# Designing a minibinder against ComK

The target is the competence protein ComK from Mesobacillus maritimus.

Target sequence: MVIDEKELVDEYEINPFTMMILPYEVGNKIYSKIVEFENTYISPLRPTELVKRGCEYNLSDYNASKKVTRRLTRVTHKAPIAIDPSNSVFLLPTKSPTKSSCIWVSHEHVVDHRRHDAYSTKVTFRNKETYVLPISYISFEKQLLRTSELRTKVLQKMRENERRAAYIIYGRRHSEERFTMMVNERYRFDD

Starting minibinder: SAEMLEGVTLTDLDDGLEFIRDNDLGYSQEELAQLYEEYQAKLGDDNYTEAELKAFFAEFMSRK

In silico complex, binder last:
Amino acid sequence: MVIDEKELVDEYEINPFTMMILPYEVGNKIYSKIVEFENTYISPLRPTELVKRGCEYNLSDYNASKKVTRRLTRVTHKAPIAIDPSNSVFLLPTKSPTKSSCIWVSHEHVVDHRRHDAYSTKVTFRNKETYVLPISYISFEKQLLRTSELRTKVLQKMRENERRAAYIIYGRRHSEERFTMMVNERYRFDD
Amino acid sequence: SAEMLEGVTLTDLDDGLEFIRDNDLGYSQEELAQLYEEYQAKLGDDNYTEAELKAFFAEFMSRK
């Protein structure tokens, strides 16, 4: 109920420091508690609504992002979402995203997970803080593995697209030294 | 126990665990550890239908 030791924010943009987003009850409403590497915030939006907004801020759509996960990994239930793959922002849900108790966890920030009891997992984040999350160990580990697969496949697709674009732009068919004057990432074709 | 799951949607292990907890069915930690072992043996490859998952939970619950 009291919101004095955190910062209530009107808008929150999911970013590489976001570790997790939890439901936070305020009266009869569900807000979000956002835990970042060094900061904590409170948002009046529900956790899944913040994720949907995160997709929009990255010029995407939540439903489209779920379809990408399904296409690349065949996962349809509790699908992890690639928010900003270039900056390693991949979020996994602990429950169906439509449930008010769903917690979203940033895959990049999880460094350890251990069984706490039959219904919960103790999760350690990169800032060394540990939280007991209401998701079974088996299910949390599955969500981590699914998110790892998504990350791998998204990055592979991005790398393939970069190679095609570089080939078109820099004219590899000419075999000339001009490519050394082009964009840094693609001027070396001996890698 | 199959009767208890009528109309219930179970898509994964945690949906079933949540049902057990929310309905206060009184399983011990040892019984839940057995549930985990049997789940891993029978359904651990995630290639199951909702009907198969419900049958798994119904059978487990029938022992009580």

Every structure and every effect on binding described here is a computed prediction, not a measurement.

## The second helix and Ala118 of ComK

We begin with p.Ala33Phe, in the binder's second helix, where the alanine has no steady contact with the target. Predicted binding is improved, and this variant becomes the current lead. The new ring rests against ComK's Arg115 and Ala118, and the binder's Gln29 gains a hydrogen bond to the backbone of that same Ala118. The larger side chain probably covers surface that a methyl group cannot reach.

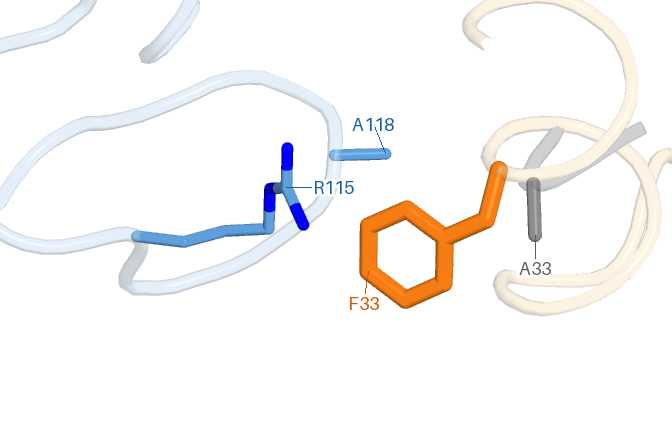
The p.Ala33Phe mutation beside ComK's Arg115 and Ala118, with the old side chain in gray, the new one in orange and target residues in blue. In every panel, a dashed line is a polar contact in that particular model; the text counts only contacts that most of the models share.

## The first helix

Now consider p.Arg21His. In the binder's first helix, this arginine lies against Tyr119 of ComK. The variant scores far below the current lead, and the prediction offers no reliable placement for it. Arginine can lay a long chain and a flat, charged tip along an aromatic ring, and histidine may be too short to do the same.

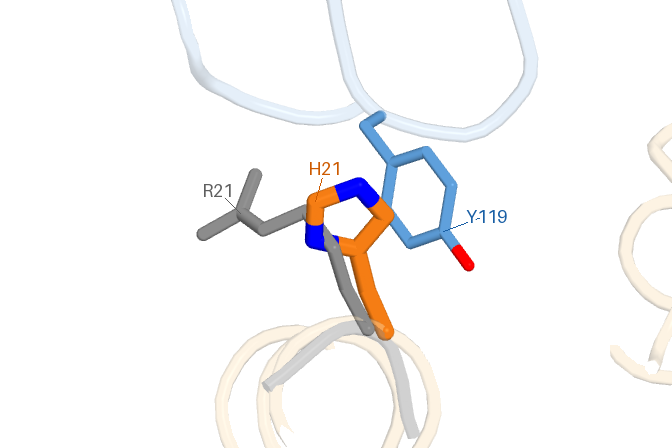
The p.Arg21His variant overlaid on the earlier design's pose, with ComK's Tyr119.

On the same helix, p.Asp14Thr replaces an aspartate that nestles against the target's Ser136, hydrogen bonding to its backbone and side chain as well as to Ser139. Predicted binding is sharply reduced, and the docking becomes uncertain. A carboxylate can accept several hydrogen bonds at once, a job that threonine's single hydroxyl presumably cannot take over.

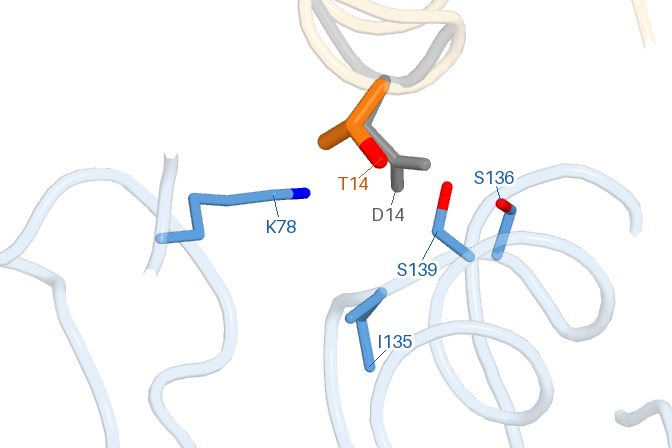
The p.Asp14Thr variant superimposed on the earlier pose, near Lys78, Ile135, Ser136 and Ser139 of ComK.

## Contacts near Lys142 and His77 of ComK

Back on the second helix, p.Tyr39Arg removes a tyrosine that hydrogen bonds to the target's Lys142. This one scores below the current lead. The arginine only grazes ComK's Ile138, and the binder's Asp14, Gln40 and Asp46 lose their packing against the target's Ser136, Ile138 and Lys142, respectively. Putting a positive charge near a lysine may unsettle this whole edge.

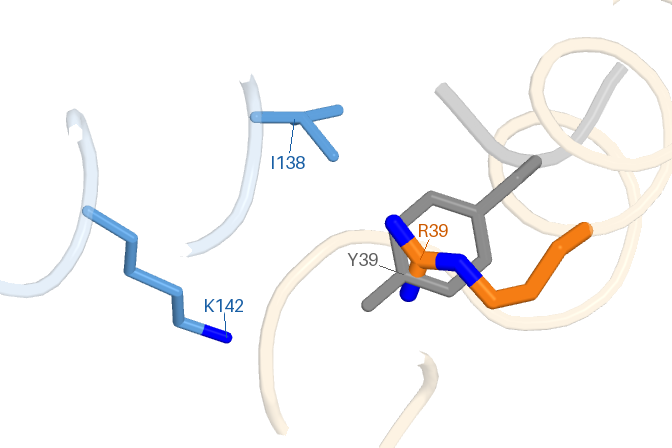
The p.Tyr39Arg mutation with the target's Ile138 and Lys142.

The next trial, p.Thr11Lys, is in the loop before the first helix. The threonine touches ComK's His77 in the starting design, but has no consistent partner in the current lead. Predicted binding is improved, so Lys11 is carried forward alongside Phe33. The lysine leans on His77, which suggests that its long, flexible chain spans the gap more readily.

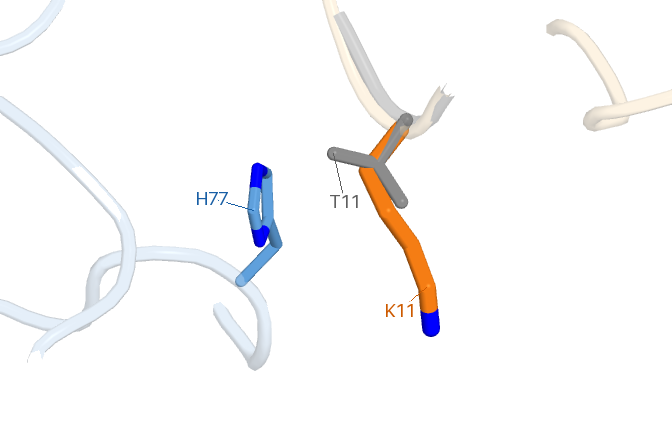
The p.Thr11Lys mutation next to the target's His77.

## The connecting loop and the helices on either side

With p.Asp24Asn we move to the loop between these two helices, where the aspartate makes no lasting contact with ComK. Predicted binding is essentially unchanged, and the mutation is not kept. The asparagine finds no partner either, so the charge here seems to matter little.

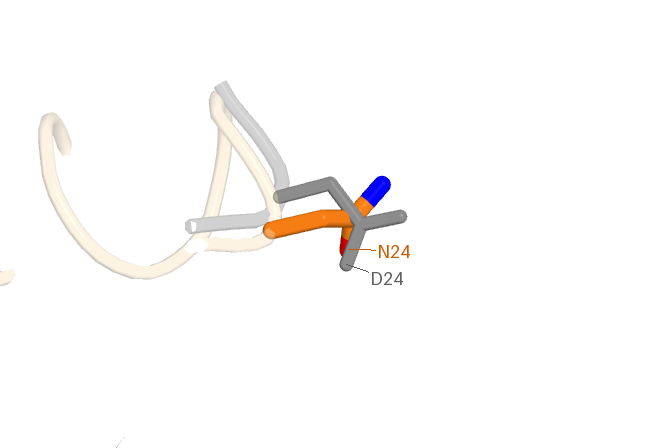
The p.Asp24Asn mutation, with no target residue close enough to be drawn.

We return to the arginine that rests on the target's Tyr119, this time with p.Arg21Leu. The result is far below the current lead, with no dependable binding pose. Neither histidine's ring nor leucine's hydrophobic branch substitutes, so the position probably relies on arginine's reach, its charged tip, or both.

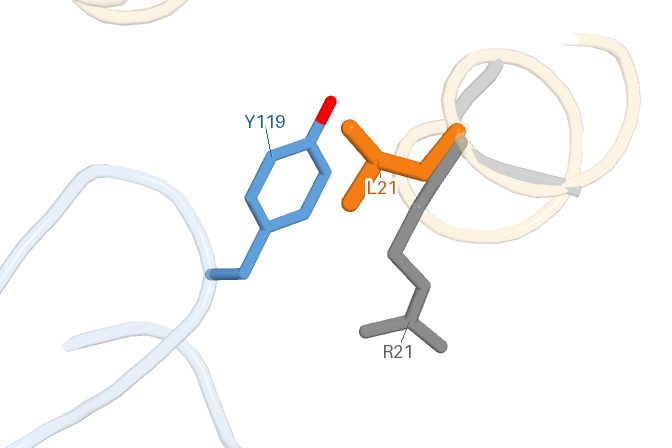
The p.Arg21Leu variant laid over the earlier pose, with Tyr119 of the target.

In the second helix, p.Gln40Met changes a glutamine that only brushes ComK's Ile138. The variant scores about level with the current lead, and Gln40 stays. Methionine does settle against the isoleucine, as a nonpolar chain might be expected to, but that extra contact brings no clear predicted benefit.

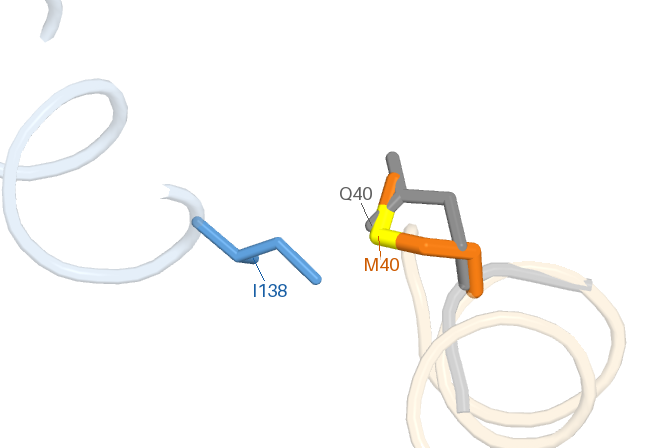
The p.Gln40Met mutation beside ComK's Ile138.

## The target-facing side of the first helix

Next is p.Asp14Ser, at the aspartate that hydrogen bonds to the target's Ser136 and Ser139. Predicted binding is greatly reduced, and the binder cannot be placed with confidence. Serine lacks threonine's methyl group and fares badly too, so crowding is an unlikely common cause. The missing carboxylate is the simpler explanation.

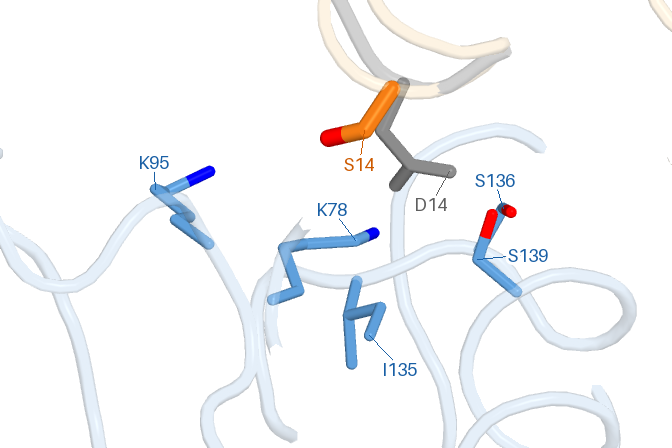
The p.Asp14Ser variant on the earlier design's pose, among ComK's Lys78, Lys95, Ile135, Ser136 and Ser139.

One residue along, p.Asp15Leu replaces an aspartate that forms a salt bridge with Lys99 of ComK. It scores far below the current lead. The leucine holds no steady contact and the binder shifts, costing its Glu18 a salt bridge to the same lysine and its Asp46 the packing on ComK's Lys142. The charge pair likely helps fix the binder's position, which a hydrocarbon side chain cannot do in the same way.

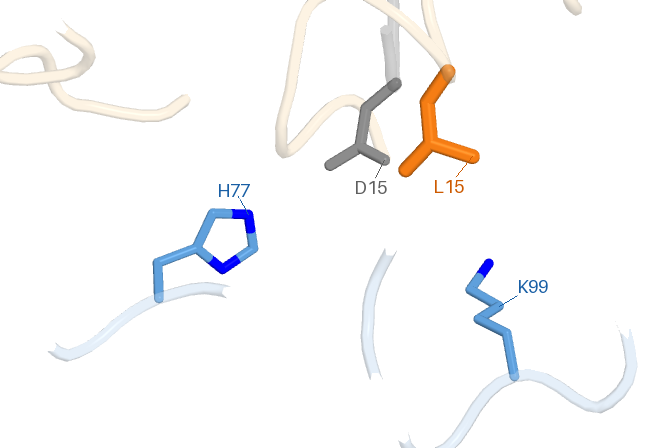
The p.Asp15Leu mutation with His77 and Lys99 of the target.

## Around Ala118 and Tyr119 of ComK

What about p.Leu17Phe, at a first-helix leucine that sits against the target's Tyr119? Predicted binding is strongly reduced. Yet the phenylalanine touches more of ComK, reaching Ala118 and Ser136 as well as Tyr119. Meanwhile the binder's Leu13 loses its contact with the target's Ile138, and the binder's Tyr39 gains one. The ring may be too bulky and disturb its neighbors, a reminder that touching more is not the same as fitting better.

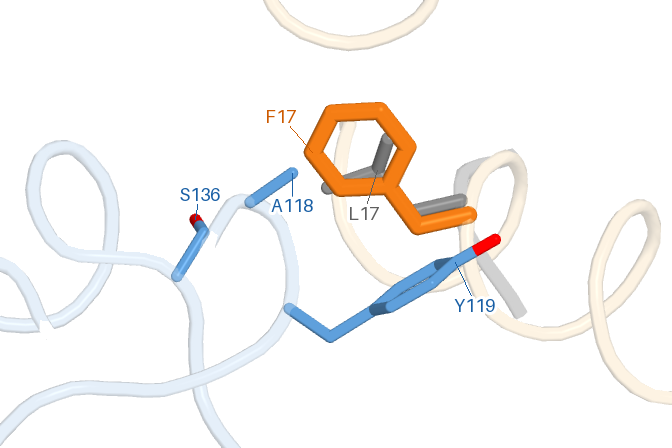
The p.Leu17Phe mutation near ComK's Ala118, Tyr119 and Ser136.

From the second helix, p.Leu32Lys alters a leucine that covers the target's Ala118 and Tyr119. This variant lands far below the current lead. Lysine keeps both contacts and even adds a hydrogen bond to the tyrosine. However, the binder's Gln29 and Phe33 both let go of ComK's Ala118, and its Glu18 loses the salt bridge to ComK's Lys99. A charge in this largely nonpolar patch probably costs more than one hydrogen bond repays.

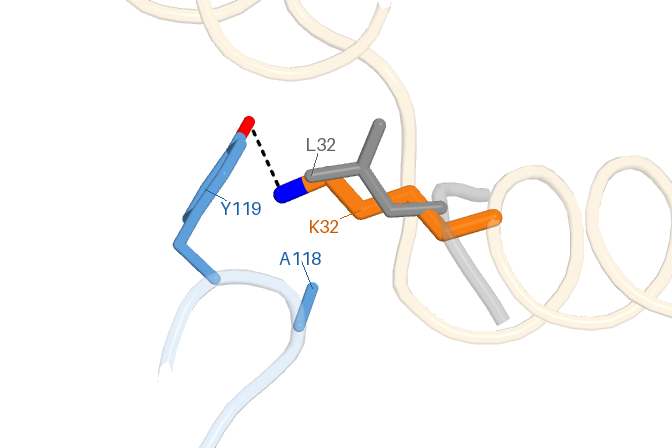
The p.Leu32Lys mutation against the target's Ala118 and Tyr119.

A turn further along is p.Tyr36Gln. This tyrosine hydrogen bonds to the backbone of ComK's Ala118 and presses against both that residue and Ile138. Predicted binding is greatly improved, and Gln36 joins Lys11 and Phe33 in the current lead. Glutamine preserves the backbone hydrogen bond and the Ile138 contact, while giving up the packing on Ala118. The contacts alone do not explain the gain, though a slimmer side chain may let the helix seat more comfortably.

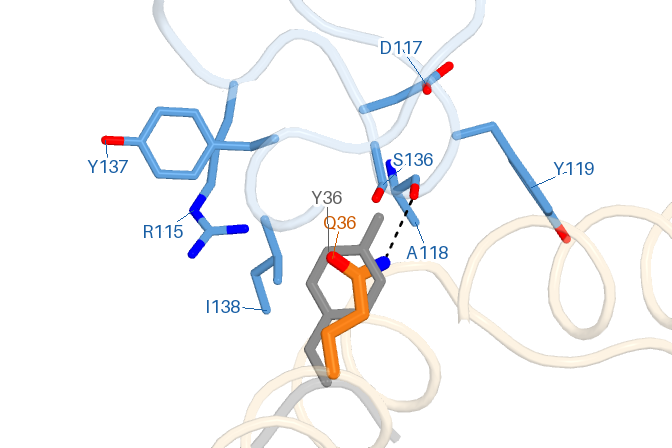
The p.Tyr36Gln mutation among ComK's Arg115, Asp117, Ala118, Tyr119, Ser136, Tyr137 and Ile138.

## The leucines of the first helix

In p.Leu13Arg, the residue replaced is a leucine nestled against the target's Ile138. The variant scores far below the current lead, and no trustworthy pose emerges. Leucine against isoleucine is a natural hydrophobic pairing, and a long, charged arginine is probably hard to accommodate there.

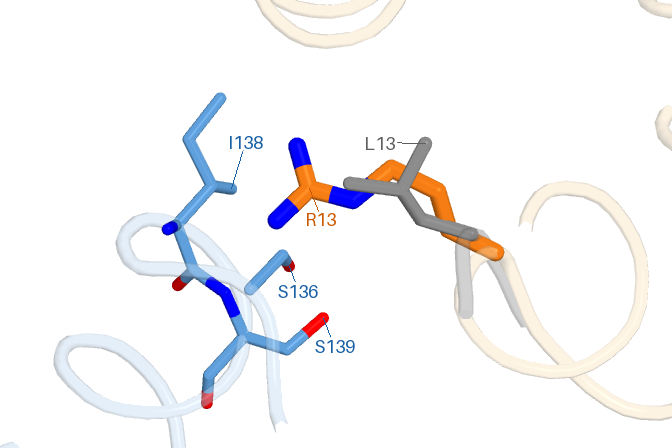
The p.Leu13Arg variant overlaid on the earlier pose, with the target's Ser136, Ile138 and Ser139.

With p.Leu17Pro we revisit the leucine lying on ComK's Tyr119. Predicted binding is severely reduced, and the binder's placement is left in doubt. Proline has less reach and lacks the backbone hydrogen that a helix needs, so it may bend the helix as well as lose the contact. Taken with the phenylalanine result, this suggests a site sensitive to size and shape.

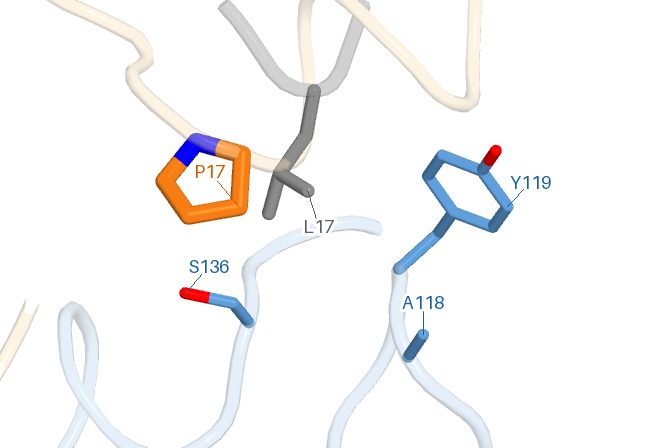
The p.Leu17Pro variant superimposed on the earlier pose, beside Ala118, Tyr119 and Ser136 of ComK.

## What ComK wants from a binder

The best design overall is p.Thr11Lys + p.Ala33Phe + p.Tyr36Gln. Its predicted binding is greatly improved over the start, and its interface is modelled with confidence.

Final minibinder: SAEMLEGVTLKDLDDGLEFIRDNDLGYSQEELFQLQEEYQAKLGDDNYTEAELKAFFAEFMSRK

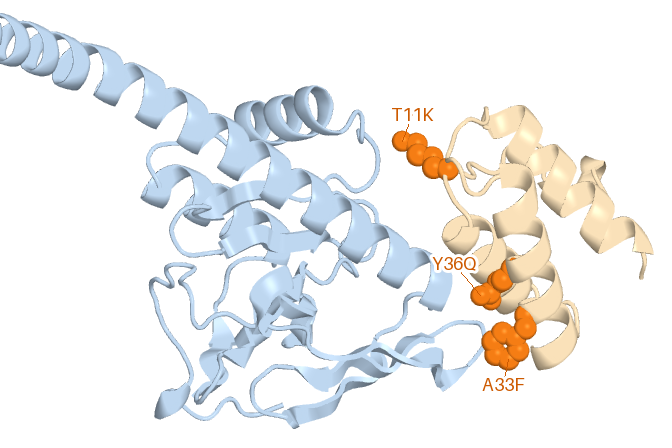
The whole final complex, with ComK in pale blue, the binder in pale orange and the side chains that differ from the start as orange spheres.

On the first helix, the predictions favor keeping two carboxylates: Asp14 for ComK's Ser136 and Ser139, and Asp15 for its Lys99. The binder's Asp12, Glu18 and Asp46, none of them varied, also pair with positive target residues in the final model: Lys78, Lys95, and Lys142 with Arg146, respectively.

For packing, they favor leucines at binder positions 13, 17 and 32, covering ComK's Ile138, Tyr119 and Ala118, with the binder's Arg21 also on Tyr119. They prefer a long side chain at position 11 to reach the target's His77, an aromatic ring at 33 over its Ala118, and glutamine at 36 to bond with that alanine's backbone. Positions 24 and 40 tolerate the one alternative tried at each.

The predictions argue against positive charges at binder positions 13, 32 and 39, a bulky ring or proline at 17, shorter side chains at 21, and loss of the carboxylate at 14 or 15.